# Mutating an antibody Fv against mialostatin

Target, mialostatin from Ixodes ricinus: GSASRSKRALVGGWKTQDPTNPKFENLAHYAVSTQVEGREYYDTVLELLEVQTQIVAGVNYKLKFTTTQSTCKIETGVEYSKELCQPKTNKVEAVCTSIIYTVPWQNIKRVLSYHCDAPNDV

Starting Fv, with heavy (HC) and light (LC) chains each numbered sequentially: VH: QVQLVQSGAEVKKPGASVKVSCKASGYIFTPFAAHWVRQAPGQGLEWMGRIRPLNGKTKYAPRLQDRVTMTRDTSTSTVYMELSSLRSEDTAVYYCARKLDPSTEYWGQGTTVTVSS VL: DVVMTQSPLSLPVTLGQPASISCKSSQSLLFVNGISLLNWFQQRPGQSPRRLIYWATKRASGVPDRFSGSGSGTDFTLKISRVEAEDVGVYYCMQELYLPLTFGQGTRLEIK

Predicted complex (target, then binder):
């Protein structure tokens, strides 16, 4: 964008970010917390590998991370958090990519896509 | 800021049903379950059940399992609780609650349901 | 169901003095990671409940630091270091490990 913006917001390309920034790891944990279909236990994040951002009417985050099964059973009183839902093992069980749309001033955070591959498919 | 706004007070006769709504003002879509808790006059809090808004899956308190139904409408960020076969002991204030994260939770203003014979 | 037992059920307190509320669960609330899934709620007169403490010891967002939680497993305590007029209300513990979720009976805090 520029100081004299036109009629619509500019949509930028994807920009690579430092995956070691804790705010991005928290977004990856948010992504795994939404994935309950077909699972007995929540997955949890072992390592955030890549982060890209894209300016829209908000911010899209594209995250690539490794996962493993967590200690948290989905159909109990327990709900997902990174503090409670620790890895059962340190074995990587999947490599996942997720896009999350955010509008922080409206408290919007929505997973737009989530897909996972076996570790040897990366 | 997010607010949860519940539907208005209801007066019902025994045997009827009531459906209470709980809408997030401002768009919020969280994987955390929405919970329903009720409070009879002068009494403590009773958990009724929960619904996951993203997939609609529910868990109900066993005492109420045969009479309660929870549903949601993801397009309007609204969850619903319906209680059937009402009895006088169902007279209560009904609350919805939703978490954004472990430290941040919103409660609706409560909906008074009065069941009078 | 997990039974949550609070004491005292009525707690008159002088403004500015400390208050302490006990909660005991019929089963351990200790999760595999060492965190106890015990919560404290406050309900001011005419208002909805408000979570004060989660995971036995963590203050929820916006809760003043005069509120603290302690305990593990089956025995838990909520403390208010210096009671203010706005603290009048009923306090509930609630366990969040087992379904159905269950609350204690409540402790009514009043200014004497």
């Amino acid at each position: 964008g520029s100081a004299s913006r036109s009629k619509r917001a500019l949509v930028g390309g994807w920009k690579t970010q430092d995956p070691t920034n804790p705010k991005f790891e928290n977004l990856a944990h948010y992504a795994v917390s939404t994935q309950v279909e077909g699972r007995e236990y929540y997955d949890t994040v072992l390592e955030l590998l890549e982060v890209q951002t894209q300016i829209v009417a908000g911010v899209n985050y594209k995250l690539k991370f490794t996962t493993t099964q967590s200690t948290c059973k989905i159909e109990t009183g327990v709900e997902y958090s990174k503090e409670l839902c620790q890895p059962k093992t340190n074995k990587v069980e999947a490599v996942c990519t997720s896009i999350i749309y955010t509008v922080p001033w409206q408290n919007i955070k929505r997973v737009l896509s989530y897909h996972c591959d076996a570790p040897n498919d990366v | 800021q997010v607010q949860l706004v519940q539907s208005g007070a209801e007066v019902k006769k025994p045997g009827a049903s009531v459906k209470v709504s709980c809408k997030a003002s401002g768009y919020i879509f969280t994987p955390f379950a929405a919970h329903w808790v009720r409070q009879a006059p002068g009494q403590g809090l009773e958990w009724m059940g929960r619904i996951r808004p993203l997939n609609g899956k529910t868990k109900y308190a066993p005492r109420l399992q045969d009479r309660v139904t929870m549903t949601r409408d993801t397009s309007t960020s609204t969850v619903y609780m319906e209680l059937s076969s009402l009895r006088s002991e169902d007279t209560a204030v009904y609350y919805c609650a939703r978490k954004l994260d472990p430290s941040t939770e919103y409660w609706g203003q409560g909906t008074t349901v009065t069941v009078s014979s | 169901d997990v039974v949550m037992t609070q004491s005292p059920l009525s707690l008159p307190v002088t403004l500015g003095q400390p208050a302490s509320i006990s909660c005991k669960s019929s089963q351990s609330l200790l999760f595999v990671n060492g965190i106890s899934l015990l919560n404290w709620f406050q309900q001011r007169p005419g208002q909805s409940p408000r979570r004060l403490i989660y995971w036995a010891t963590k203050r929820a967002s916006g809760v003043p630091d005069r509120f603290s939680g302690s305990g593990s497993g089956t025995d838990f305590t909520l403390k208010i270091s210096r009671v203010e007029a706005e603290d009048v209300g009923v306090y509930y513990c609630m366990q969040e490990l087992y379904l159905p979720l269950t609350f204690g009976q409540g402790t009514r805090l009043e200014i004497k």

All structures and changes in binding here are predictions, not measurements.

## Variant 1

HC Pro31 rests against target helix residues Tyr30, Ser33 and Thr34, while LC Glu96 grazes target Gly77 and Val78. Would I regret ordering HC Pro31Val with LC Glu96Asp?

Not really; predicted binding is about unchanged, and neither mutation is kept. Both replacements retain the old contacts, probably because they are chemically conservative.

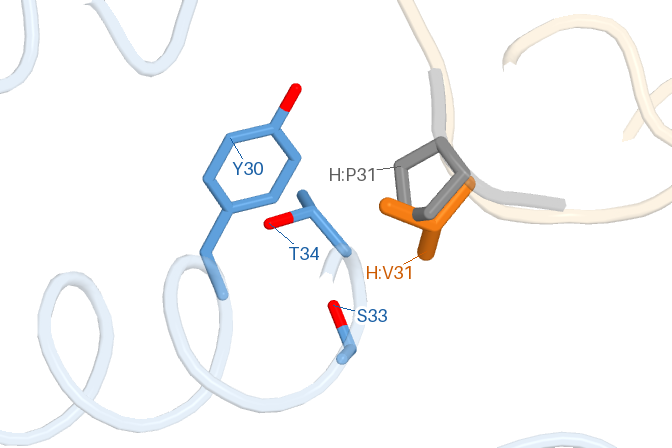
HC Pro31Val (old side chain gray, new orange) is shown with target Tyr30, Ser33 and Thr34 (blue). These views use one predicted model apiece and draw its polar contacts as dashes; the text counts only contacts that most of the models share.

## Variant 2

Is binding worse or better with HC Pro31Val alone, where CDR-H1 meets that helix?

Neither; it is predicted to be similar, so the starting design stays. Valine packs against target Tyr30 and Thr34, though not Ser33, and apparently substitutes adequately for proline's small nonpolar ring.

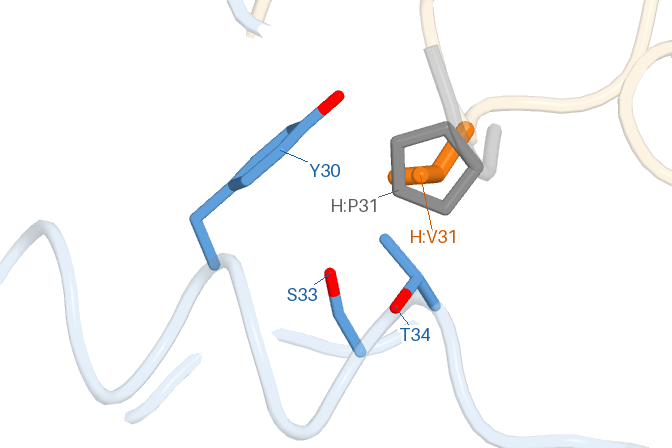
HC Pro31Val is shown with target Tyr30, Ser33 and Thr34.

## Variant 3

HC Arg52 in CDR-H2 hydrogen-bonds to target Tyr42 and the Ile74 backbone, and forms a salt bridge with target Glu75. Following HC Arg52Gly and LC Glu96Asn, how does binding compare with the best design so far?

It is predicted to be worse, and both are dropped. Glycine makes no lasting contact, while asparagine grazes the target as glutamate does. Losing arginine's polar network is the likelier cause, though neither mutation is tested alone.

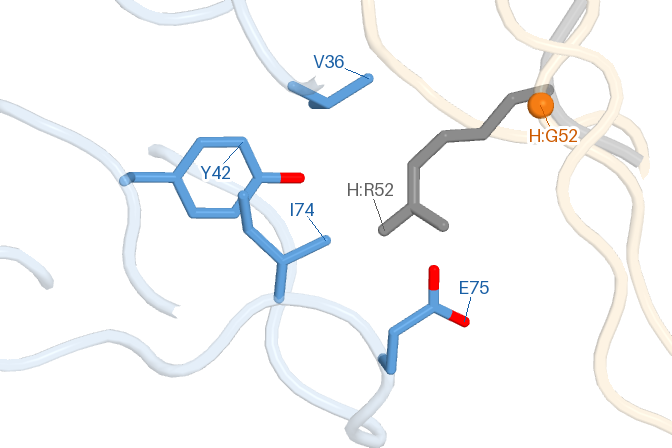
HC Arg52Gly is shown with target Val36, Tyr42, Ile74 and Glu75.

## Variant 4

HC Phe32 lies against target Glu79, and HC Asn55 brushes target Val36 and Glu37. Could HC Phe32His with HC Asn55Arg weaken the interaction?

Unlikely; modelled binding stays similar, and neither is kept. Histidine hydrogen-bonds to target Glu79 and arginine pairs with target Glu37, but HC Arg50 loses its salt bridge to target Glu75. Gains and losses may cancel.

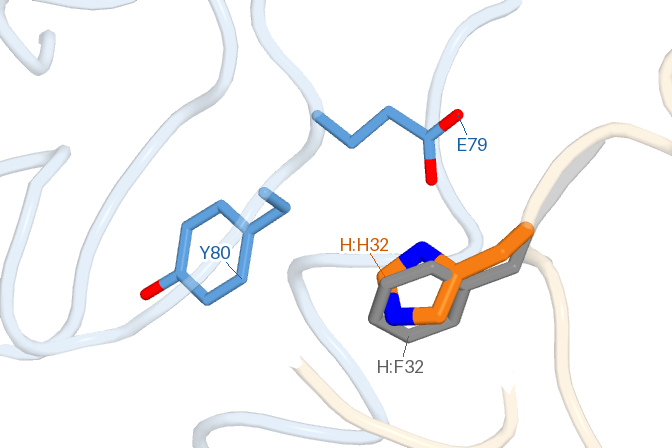
HC Phe32His is shown with target Glu79 and Tyr80.

## Variant 5

LC Phe31 in CDR-L1 contacts target Cys72, Val78 and Leu84. Is LC Phe31His a mutation I'd regret ordering?

No, it improves predicted binding and is carried forward. Histidine still meets target Leu84, and now lies against target Thr71 and hydrogen-bonds to its backbone. A polar ring probably suits this loop because it can both pack and satisfy a backbone group.

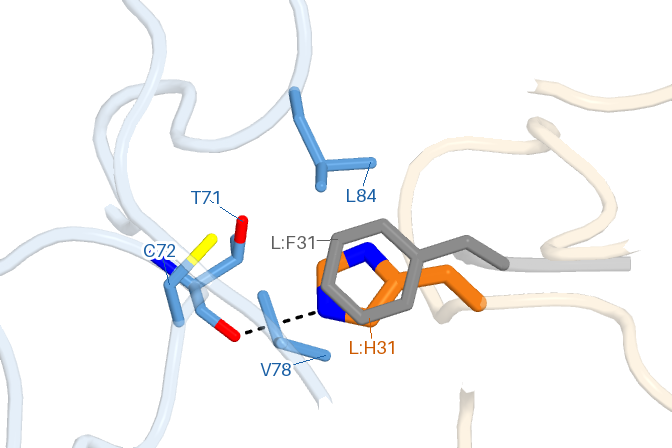
LC Phe31His is shown with target Thr71, Cys72, Val78 and Leu84.

## Variant 6

Target Glu79 touches HC Phe32 and hydrogen-bonds to the HC Ala33 backbone. Is binding worse or better with HC Phe32Asn and HC Ala33Tyr?

Better, by prediction, and both are kept. Both new residues contact target Glu79, and tyrosine takes over from HC Arg52 in bonding to the target Ile74 backbone. Its longer reach may help, but the credit belongs to the pair.

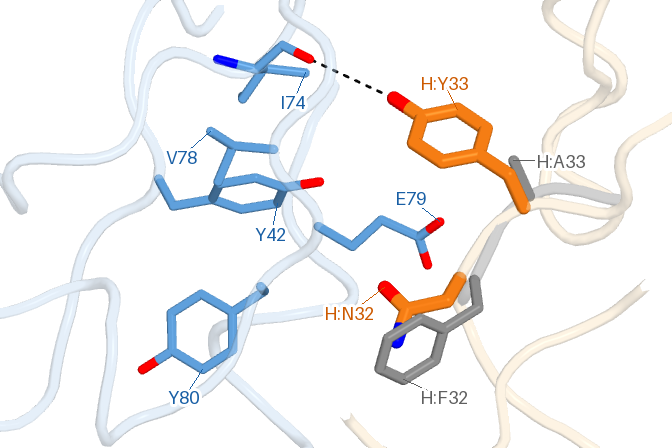
HC Ala33Tyr and Phe32Asn are shown with target Tyr42, Ile74, Val78, Glu79 and Tyr80.

## Variant 7

HC Pro31 still meets target Tyr30, Ser33 and Thr34. Following HC Pro31Val in this background, how does the binder compare with the best design so far?

It is predicted to bind comparably, so proline stays. Valine covers the same residues, again suggesting an even exchange. New HC Phe29 contacts with target Asn107 and Ile108 bring no evident benefit.

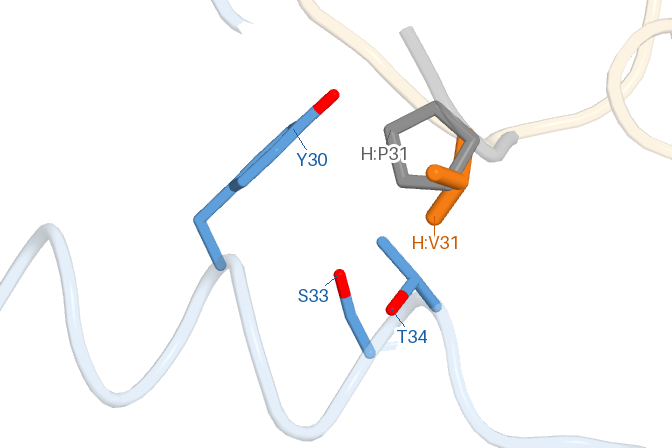
HC Pro31Val is shown with target Tyr30, Ser33 and Thr34.

## Variant 8

HC Thr30, beside the helix-facing proline, has no stable target contact. Could HC Thr30Asn with HC Pro31Val weaken the interaction?

Probably not; computed binding stays similar, and neither is adopted. Valine preserves proline's contacts, while asparagine only skims target Tyr30, presumably too lightly to matter.

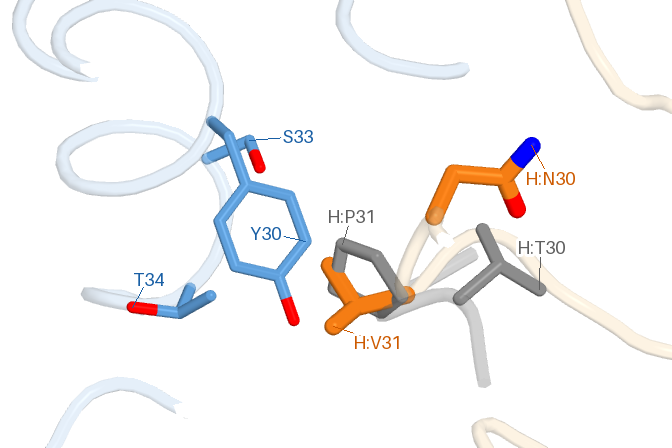
HC Pro31Val and Thr30Asn are shown with target Tyr30, Ser33 and Thr34.

## Variant 9

LC Leu37 packs against target Leu84, and HC Pro31 against the helix. Would I regret ordering HC Pro31Ile with LC Leu37Glu?

Probably; predicted binding worsens, and both are discarded. Isoleucine keeps the helix contacts, but glutamate scarcely reaches target Val78 and Leu84, and LC His31 loses its bond to target Thr71. Placing a charge beside hydrophobic Leu84 is the likelier problem, although isoleucine may contribute.

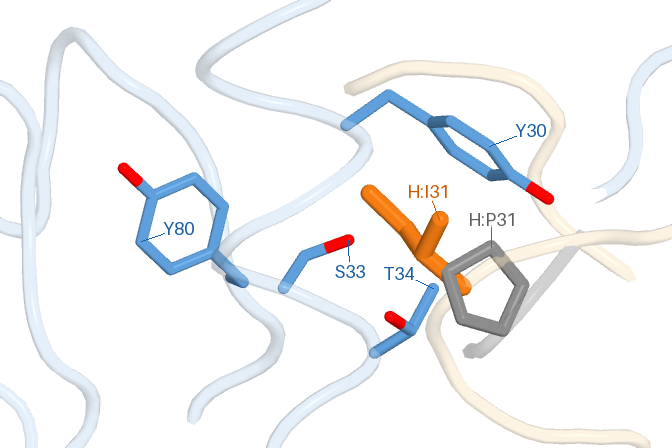
HC Pro31Ile is shown with target Tyr30, Ser33, Thr34 and Tyr80.

## Variant 10

LC Glu96 in CDR-L3 still grazes target Gly77 and Val78, and HC Pro31 still meets the helix. Is binding now worse or better with HC Pro31Val and LC Glu96Asp?

Slightly better in the prediction, and both are carried forward. Valine only brushes target Tyr30, while aspartate's backbone hydrogen-bonds to that of target Val78. The shorter side chain may let the loop settle. The same pair is neutral in variant 1, so background seems to matter.

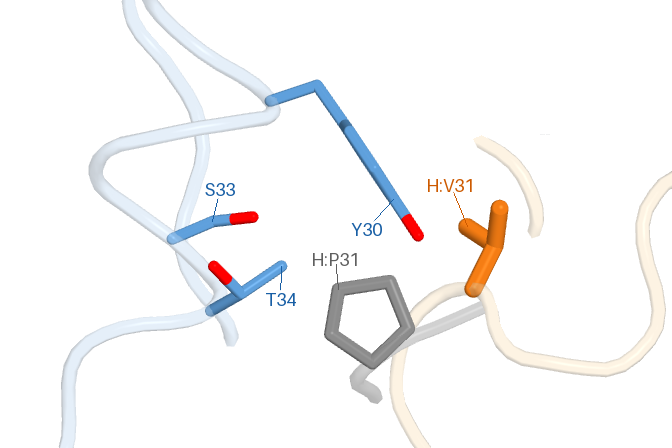
HC Pro31Val is shown with target Tyr30, Ser33 and Thr34.

## Variant 11

Neither HC Ala34 in CDR-H1 nor HC Glu105 in CDR-H3 consistently touches the target. Following HC Ala34Val and HC Glu105Met, how does the binder compare with the best design so far?

It is predicted to bind better, and both are kept. Neither new residue makes a stable contact, though HC Val31 now packs against target Thr34. The contacts hardly explain the gain; an indirect effect on loop shape is possible.

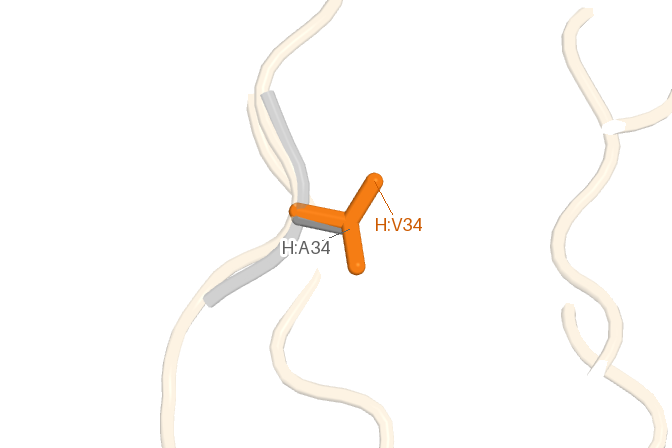
HC Ala34Val is shown, with no target residue near enough to draw.

## Variant 12

HC Val31 contacts target Tyr30 and Thr34, while HC Asn32 now just brushes target Glu79. Could HC Val31Pro with HC Asn32Gly weaken the interaction?

Unlikely; binding is expected to stay similar, and neither is kept. Both positions retain their contacts, suggesting that neither valine nor asparagine is essential here.

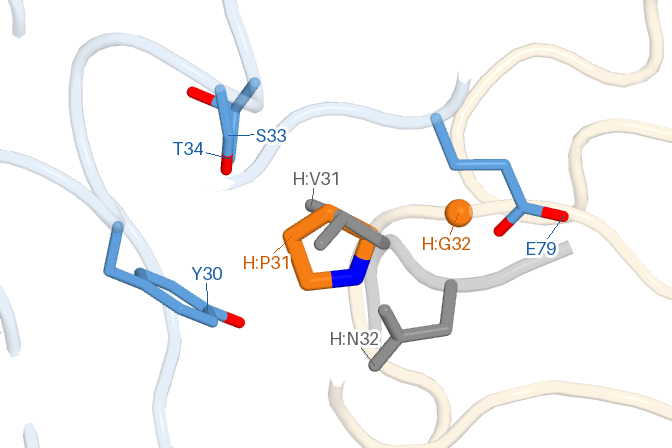
HC Val31Pro and Asn32Gly are shown with target Tyr30, Ser33, Thr34 and Glu79.

## Variant 13

HC Thr30 now skims target Tyr30 and Lys109, and LC Tyr98 skims target Gly77. Is HC Thr30Asn with LC Tyr98His an order I'd regret?

Not really; predicted binding is about the same, and neither is adopted. Asparagine hydrogen-bonds to target Tyr30, while histidine remains peripheral. Reduced packing against target Thr34 and Leu84 may offset the new bond.

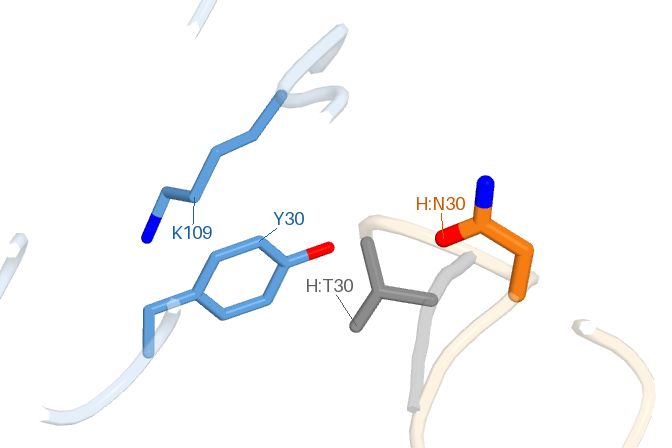
HC Thr30Asn is shown with target Tyr30 and Lys109.

## Variant 14

LC Val32 rests against target Thr71, and LC Asp96 shares a backbone hydrogen bond with target Val78. Is binding worse or better with LC Val32Tyr and LC Asp96Leu?

Far worse, by prediction, and both are dropped. Tyrosine still contacts target Thr71, but leucine lacks the backbone bond, and LC His31 loses its own bond to Thr71. Either replacement could be displacing a light-chain loop.

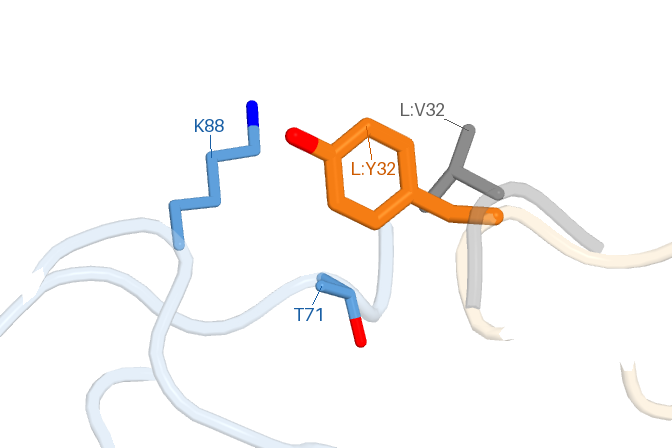
LC Val32Tyr is shown with target Thr71 and Lys88.

## Variant 15

HC Ile28 lies against target strand residues Asn107 and Lys109, and LC Asp96 bonds to target Val78. Following HC Ile28Tyr and LC Asp96Leu, how does binding compare with the best design so far?

It is predicted to be far worse, and neither is kept. Tyrosine adds packing and a hydrogen bond at target Ile108, but leucine again loses the Val78 bond. Shared by both large declines, leucine is the main suspect. Variant 12 loses that bond without penalty, so poor accommodation of a branched, nonpolar side chain may matter more.

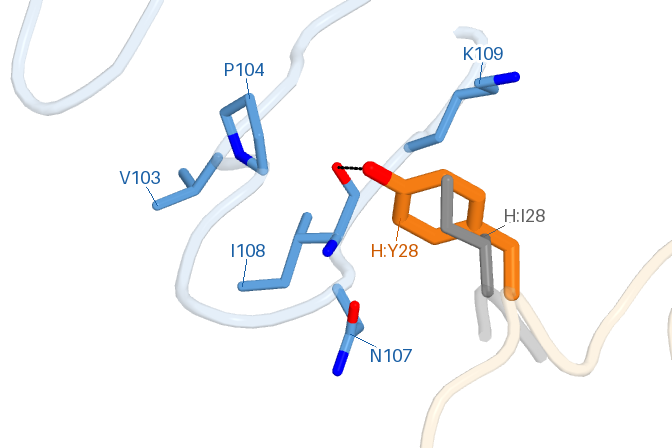
HC Ile28Tyr is shown with target Val103, Pro104, Asn107, Ile108 and Lys109.

## The resulting design and what mialostatin wants

Variant 11 is the overall best, with predicted binding far better than the start. It carries HC Pro31Val, Phe32Asn, Ala33Tyr, Ala34Val and Glu105Met, plus LC Phe31His and Glu96Asp.

Its sequence: VH: QVQLVQSGAEVKKPGASVKVSCKASGYIFTVNYVHWVRQAPGQGLEWMGRIRPLNGKTKYAPRLQDRVTMTRDTSTSTVYMELSSLRSEDTAVYYCARKLDPSTMYWGQGTTVTVSS VL: DVVMTQSPLSLPVTLGQPASISCKSSQSLLHVNGISLLNWFQQRPGQSPRRLIYWATKRASGVPDRFSGSGSGTDFTLKISRVEAEDVGVYYCMQDLYLPLTFGQGTRLEIK

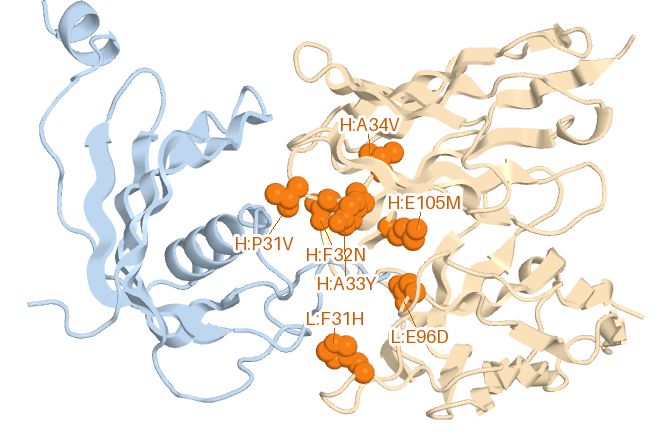
The final complex shows the target in pale blue and the binder in pale orange, with mutated side chains as orange spheres.

The predictions favor a binder that combines hydrogen bonds and packing along the target loop from Thr71 to Leu84. Histidine at LC 31 bonds to the target Thr71 backbone, while HC Arg50 and the backbones of LC Leu97 and Asp96 engage the backbone of target Thr76 through Val78. LC Ile35, Leu37 and Trp55 give target Leu84 nonpolar partners, and HC Tyr33, His35 and Lys99 surround target Glu79.

Near the target helix, they favor arginine at HC 52, bonding to target Tyr42 and the Ser33 backbone, and a compact proline or valine at HC 31. They also favor HC Val34 and Met105 together, despite the lack of direct contact.

Judging from paired mutations, they disfavor glycine at HC 52, glutamate at LC 37 and especially leucine at LC 96. Extra polar contacts from HC 30, 32 or 55 come with no net predicted gain.